# Reading a nanobody interface on a STAS/SEC14 domain protein

A tyrosine on a strand near the N-terminus is the most distinctive residue of this site, which also takes in a helical stretch of charged residues, serines and leucines. The target is a STAS/SEC14 domain-containing protein from Pseudodesulfovibrio, possibly just one domain of it, and the binder is a 118-residue nanobody.

Target sequence: MPYTYEVQKTDGYIFLTSSGEIRSEEDLVSLGRSMKDLAARLDCRRFLIDERSVDMKIDPLTLTEFAEGRIDEPRSNMRVAVIYTPENLSRLHWIETFLQNRCIPYRQFSSFEQATQWLMS

Starting nanobody: EVQLVESGGGLVQAGGSLRLSCAASGSDLSTFQQRWYRQAPGKQRELVASIDLDGVTHYVDSVKGRFTISRDNAENTLYLQMNSLKPEDTAVYYCWDLRIDDDVVTYWGQGTQVTVSS

Predicted complex (target, then binder):
Amino acid sequence: MPYTYEVQKTDGYIFLTSSGEIRSEEDLVSLGRSMKDLAARLDCRRFLIDERSVDMKIDPLTLTEFAEGRIDEPRSNMRVAVIYTPENLSRLHWIETFLQNRCIPYRQFSSFEQATQWLMS
Amino acid sequence: EVQLVESGGGLVQAGGSLRLSCAASGSDLSTFQQRWYRQAPGKQRELVASIDLDGVTHYVDSVKGRFTISRDNAENTLYLQMNSLKPEDTAVYYCWDLRIDDDVVTYWGQGTQVTVSS
């Protein structure tokens, strides 16, 4: 199943509910472009992304290279909270550490309430 | 108000081709994202193909290599070229448009029937 998402506008943040498979860097780049366009159209730079229904089929090296590229990209003015299953949260925690060590406002959560509390703080 | 109207459906023999069109009225198609969905009798509606703001396309595996989604902004029309049709492709096909203005709104077409005989 291809990666897809539904968009909801809320007061203060944009909510994406995602499903399907992330199979390549192209899927990640496409999402990033869509997020940049959404932020401009809705005049909002806070994102909540629920990825609990997403199957991450991309290898760790490709994820590392993508994460490194995000540090140098102009979309660094976004604040992003991602909700993962506990299994994926454990597997992907290194991404959060990597980005936080570079002062990028990105965090991962297993609950909607904790994610929104951080996103709006 | 935007209204989406599909056309191009019909009865075709297996191995044949059809081209579906989706024309928008009341406003242009959005510059963000469009999709084709289908619903076979007794089944849930499923994604078939999508095209995003940059023209990047995605397909469900069962139609990859046989179907092509495209958008003609000058004609304000979304297309689905369906080749090598199979009886399993029999369904009502729906056009879908995601609009992002001051609000987030989705629009559905009324659907067009595609029937593939063996």

Every structure and change in binding here is a prediction rather than a measurement. Numbering runs sequentially along each chain, without an antibody scheme. Each step modifies the current lead, meaning the best design so far, and is judged against it.

## The CDR1 and CDR2 loops

Step 1 is F32S, in CDR1. The starting nanobody cannot be placed reliably on the target, so the phenylalanine has no assignable partners. The substitution is predicted to disfavor binding. The variant is equally hard to place, leaving no contacts to explain the result, and F32 stays.

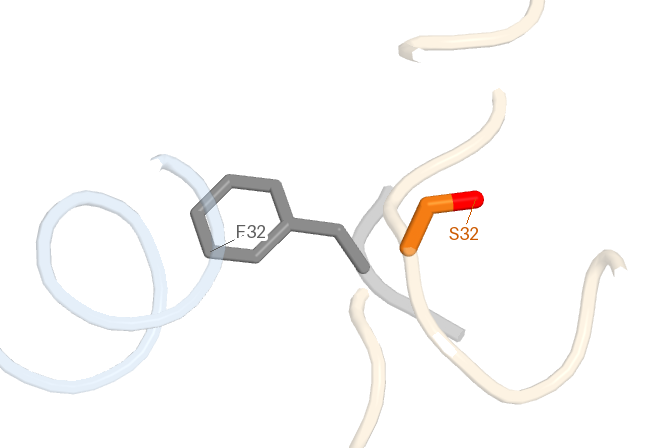
F32S with the old binder laid onto the new pose, the old side chain gray and the new one orange; target residues, blue in these close-ups, are too distant to be drawn. These views use one predicted model apiece and draw its polar contacts as dashes; the description keeps to bonds found in a majority of the models.

Step 2, D52R, reverses a charge in CDR2, where the aspartate's partners are likewise unknown. Relative to the current lead, it makes the nanobody a poorer predicted binder. The model still finds no convincing placement, so the cause remains open.

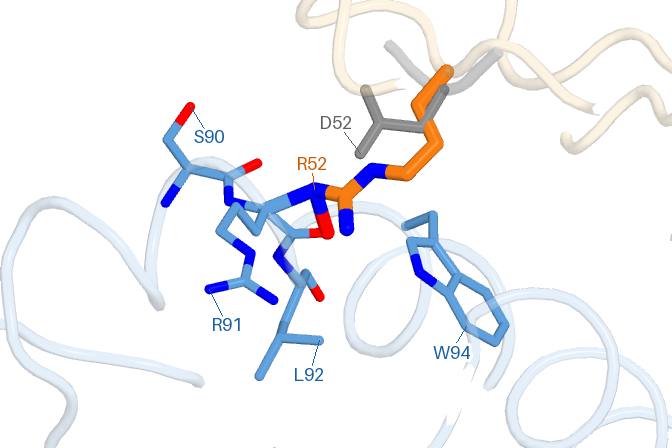
D52R with the old binder laid onto the new pose, beside target S90, R91, L92 and W94.

Step 3 looks at V56Y, replacing a CDR2 valine that also has no defined contacts. The predicted call is enhanced binding, and this becomes the current lead. A credible complex now appears, with Y56 lying against target E26, D27 and S30 and hydrogen bonding to both the side chain and backbone of D27. A broad ring tipped with a hydroxyl probably anchors the loop on this polar helix in a way valine cannot.

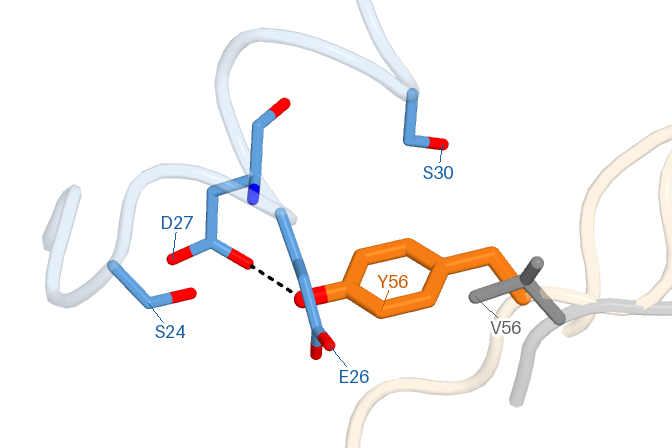
V56Y with target S24, E26, D27 and S30.

## The target's N-terminal stretch and leucine patch

Step 4 is Q33R, at a CDR1 glutamine that hydrogen bonds to the strand tyrosine, target Y5. In the prediction, this substitution strongly disfavors binding. The nanobody no longer has a dependable position, perhaps because arginine is too long for the space and, unlike glutamine, has a side chain that cannot accept a hydrogen bond.

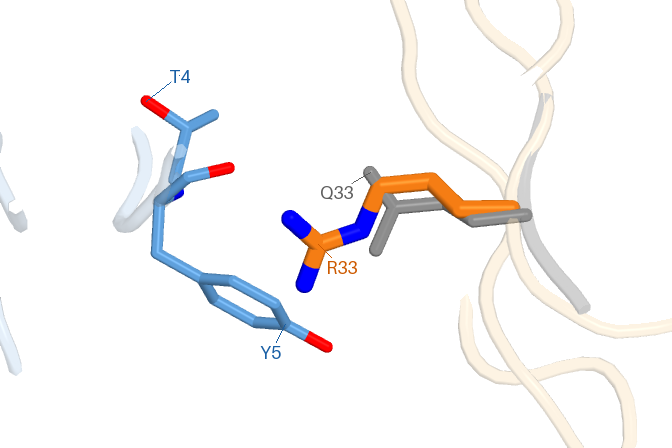
Q33R laid onto the earlier design's pose, with target T4 and Y5.

Step 5 is I100L in CDR3, where isoleucine nestles against target L38, R41 and L42. Compared with the current lead, the variant is a far poorer predicted binder, and its placement becomes uncertain. The two side chains are equal in size and similarly greasy, so shape is the likely issue: isoleucine branches next to the backbone, leucine one carbon farther out.

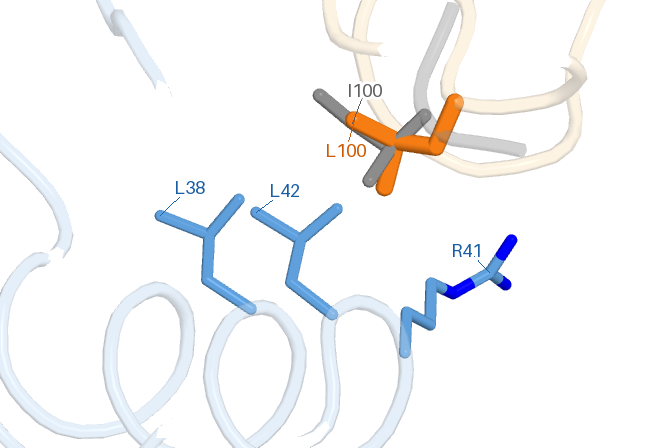
I100L with target L38, R41 and L42.

Step 6 tries Q33L, again replacing the amide that bonds to target Y5. The computed call is reduced binding. Leucine still rests against Y5, and binder L98 picks up target V7, but the hydrogen bond is gone. Also lost are the hydrogen bonds from binder T31 to target R41 and from binder Y56 to the target D27 backbone, along with the salt bridge from binder D54 to target R33. The added nonpolar contact apparently cannot repay these polar losses.

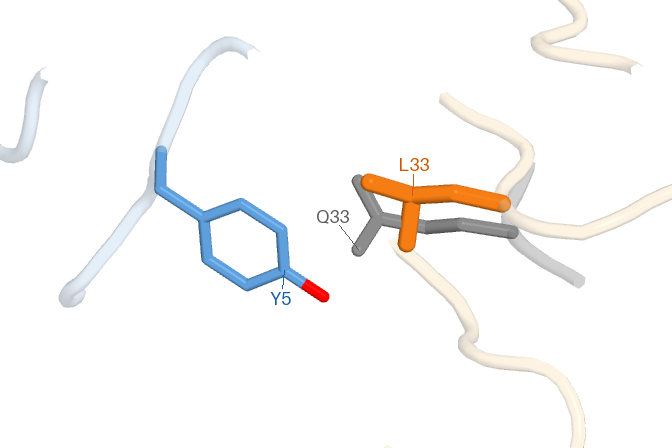
Q33L with target Y5.

Step 7 is Y59L, at a CDR2 tyrosine that only grazes target P2. Its modelled influence on binding is about neutral, and the current lead keeps Y59. Leucine brushes P2 just as lightly, which suggests a peripheral position. The hydrogen bond from binder Y56 to the target D27 backbone disappears here too, so that bond seems dispensable.

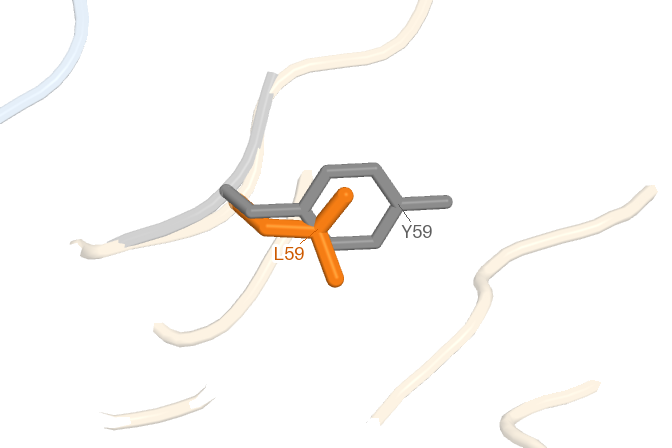
Y59L, with no target residue near enough to be drawn.

Step 8, I100M, returns to the isoleucine seated on target L38, R41 and L42. Relative to the current lead, it gives a much poorer predicted binder, with no trustworthy docking arrangement. Methionine is hydrophobic but unbranched and flexible. Together with the leucine result, this suggests that the patch needs isoleucine's particular shape, or that CDR3 needs it to hold its conformation.

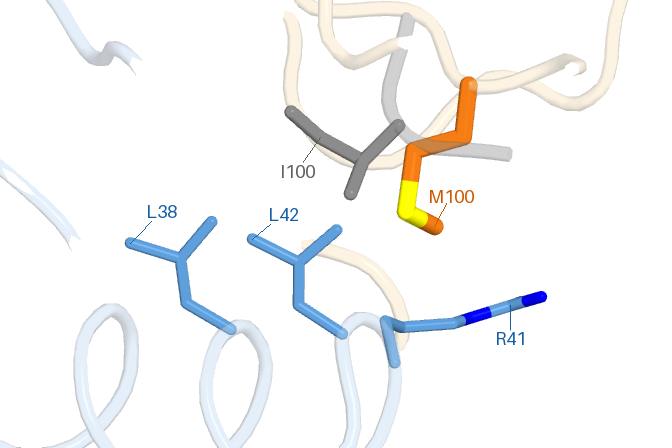
I100M with target L38, R41 and L42.

## Along the target helix

Step 9 looks at L53M, in CDR2, where leucine contacts target S34 and D37. The prediction is reduced binding. Methionine keeps D37 and loses S34, though that loss need not be the cause. A longer, more mobile chain may simply be harder to accommodate this close to the helix.

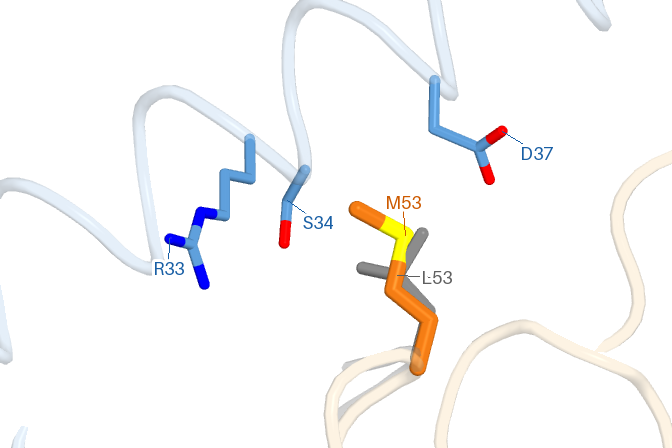
L53M with target R33, S34 and D37.

Step 10 is F32I. In the current lead, this CDR1 phenylalanine spreads across target S34, D37 and L38. The substitution is expected to disfavor binding heavily, and the complex loses its defined geometry. Isoleucine preserves the hydrophobic character but probably cannot cover the helix as a flat ring does. The earlier serine result, although from a different background, also fits a need for the ring.

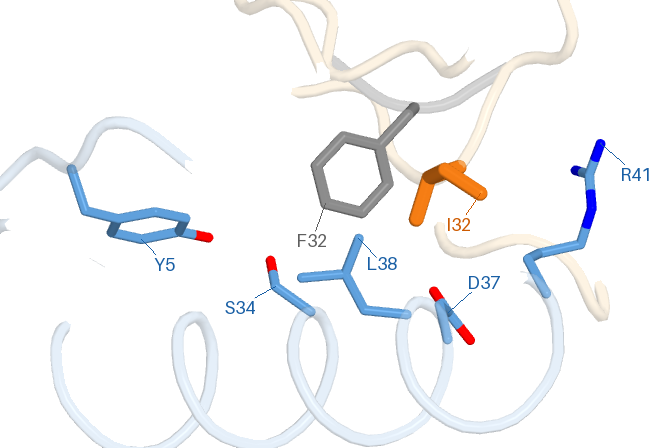
F32I with target Y5, S34, D37, L38 and R41.

Step 11 is Y56H, at the tyrosine that covers target E26, D27 and S30 and hydrogen bonds to D27. Against the current lead, it makes the nanobody a poorer binder in the model, and no reliable placement emerges. Histidine is aromatic and can hydrogen bond, but its shorter reach likely keeps it from doing the job of the tyrosine hydroxyl.

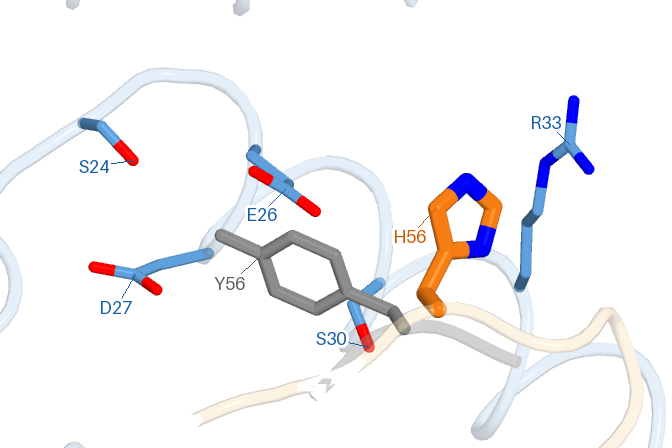
Y56H with target S24, E26, D27, S30 and R33.

Step 12 tries Y56N, replacing the same ring on target E26, D27 and S30 with a small amide. The predicted call is sharply reduced binding, again without a settled complex. Asparagine offers polarity with neither the ring nor the reach, which may be why it fares worse than histidine.

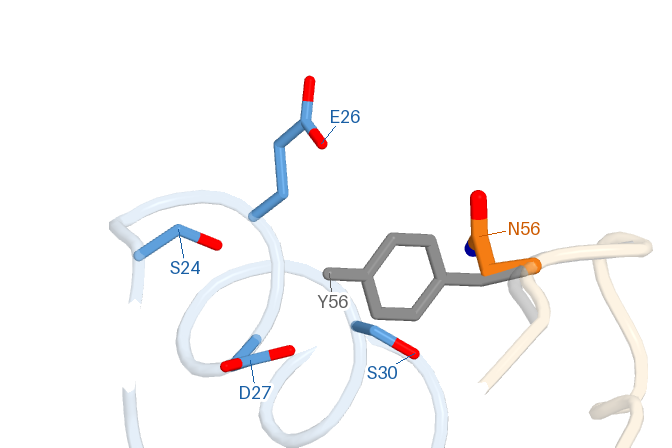
Y56N laid onto the earlier design's pose, with target S24, E26, D27 and S30.

Step 13 is L53V, shortening the leucine that touches target S34 and D37. This substitution is predicted to favor binding strongly, and V56Y+L53V becomes the current lead. Valine contacts D37, while neighboring binder D54 gains a hydrogen bond to target S30. Both valine and methionine give up S34 in their models, so that contact does not explain their opposite outcomes. More plausibly, a compact side chain lets CDR2 seat better against the helix.

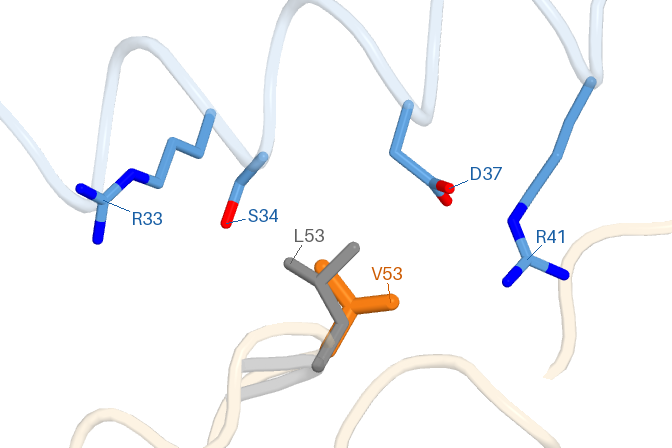
L53V with target R33, S34, D37 and R41.

## Polar contacts at target Y5 and D27

Step 14 is Q33A, trimming the hydrogen bond partner of target Y5 to a methyl group. Relative to the current lead, the result is a far poorer predicted binder that cannot be positioned with any certainty. Arginine, leucine and alanine all fall short here, with leucine the least damaging. Both glutamine's moderate size and its amide therefore seem to matter.

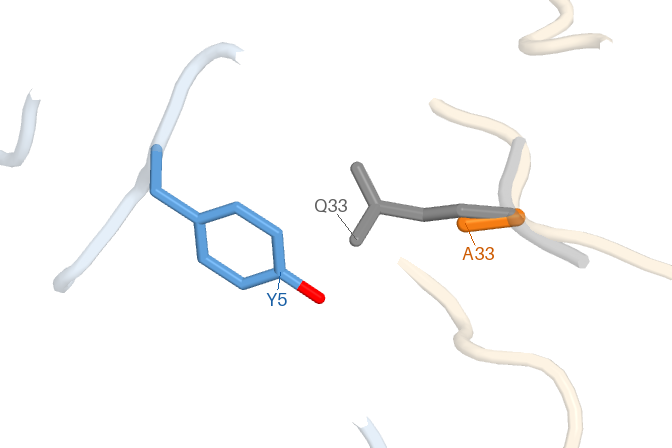
Q33A laid onto the earlier design's pose, with target Y5.

Step 15 looks at H58K, in CDR2, where histidine leans on target P2 and hydrogen bonds to target D27. The computed call is enhanced binding, and K58 joins the current lead. Lysine keeps the P2 contact and drops the hydrogen bond, so the contacts do not account for the gain. A positive charge near the acidic end of the target helix may help, but no salt bridge from this lysine appears in the model.

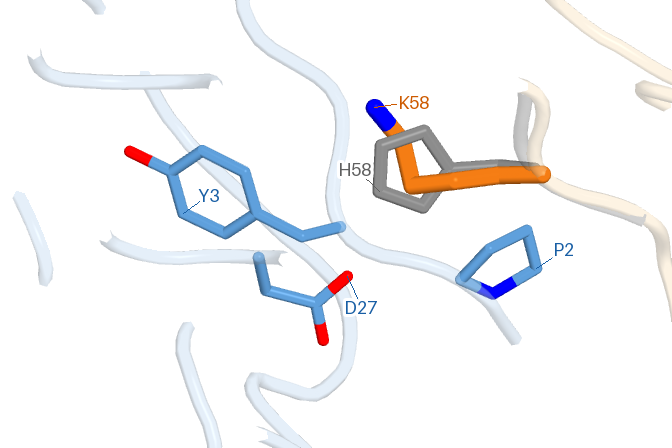
H58K with target P2, Y3 and D27.

Step 16 is Y56V, restoring the original valine where tyrosine lies on target E26, D27 and S30 and bonds to the D27 side chain. The substitution strongly disfavors predicted binding, so Y56 stays. Valine makes no consistent contact with the target. Binder F32 loses target S34, and binder V53 loses target S34 and D37, both of which it touches in the current lead. Binder K58 gains a salt bridge to target D27, but this does not compensate. The tyrosine appears to steady contacts well along the helix.

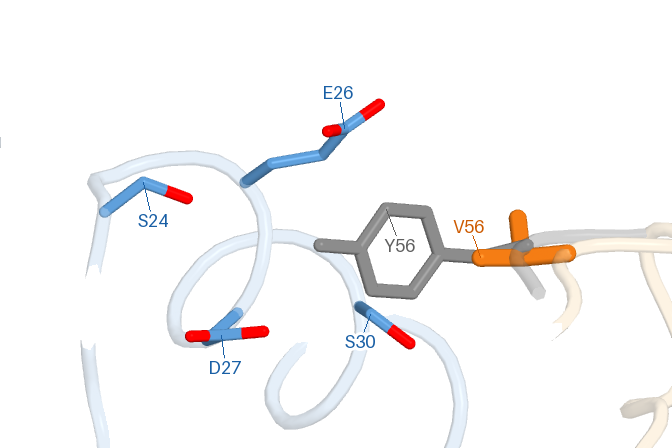
Y56V with target S24, E26, D27 and S30.

## The whole interface

The best design overall is L53V+Y56 on the original framework with K58 alongside, or L53V+V56Y+H58K written as substitutions. It is predicted to bind far better than the starting nanobody, and its interface is modelled with confidence.

Final nanobody: EVQLVESGGGLVQAGGSLRLSCAASGSDLSTFQQRWYRQAPGKQRELVASIDVDGYTKYVDSVKGRFTISRDNAENTLYLQMNSLKPEDTAVYYCWDLRIDDDVVTYWGQGTQVTVSS

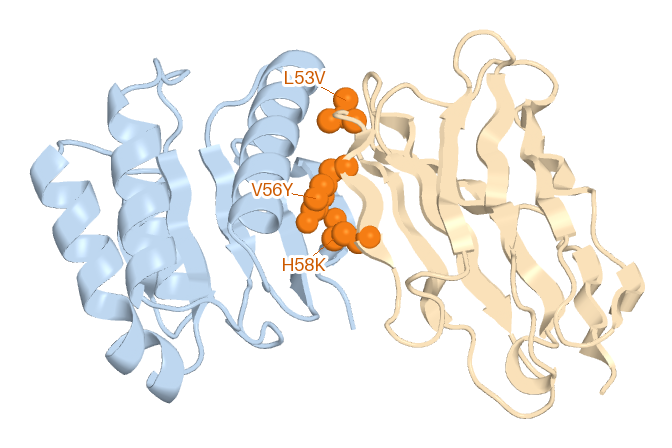
The whole final complex, with the target pale blue, the binder pale orange and the side chains that differ from the start as orange spheres.

On the polar part of the target helix, the predictions favor a CDR2 with tyrosine at 56, whose ring covers target E26, D27 and S30 while its hydroxyl reaches D27. They also favor compact valine at binder 53, against target S34 and D37, and lysine at binder 58, beside target P2. Binder D52 and D54 both hydrogen bond to target S30, and D54 pairs with target R33.

Farther along the helix, the preference is for specific hydrophobic shapes: phenylalanine at binder 32 across target S34, D37, L38 and R41, and isoleucine at binder 100 on target L38, R41 and L42. On the strand, target Y5 is best served by glutamine at binder 33.

Other contacts appear in the model but are untested by substitution. Binder T31 hydrogen bonds to target R41, binder R35 engages target E6 and the Y5 backbone, and binder V104 touches target V7 and L42. Framework residues L47, V60 and D61 meet target P2, M1 and R23, respectively, while binder K64 sits close to the like charge of that arginine.

The predictions argue against shrinking or removing the rings at binder 32 and 56, reversing the charge at 52, using a longer chain at 53, or giving up the amide at 33. Leucine is tolerated at peripheral position 59, but at position 100 even that seemingly conservative choice carries a large predicted cost.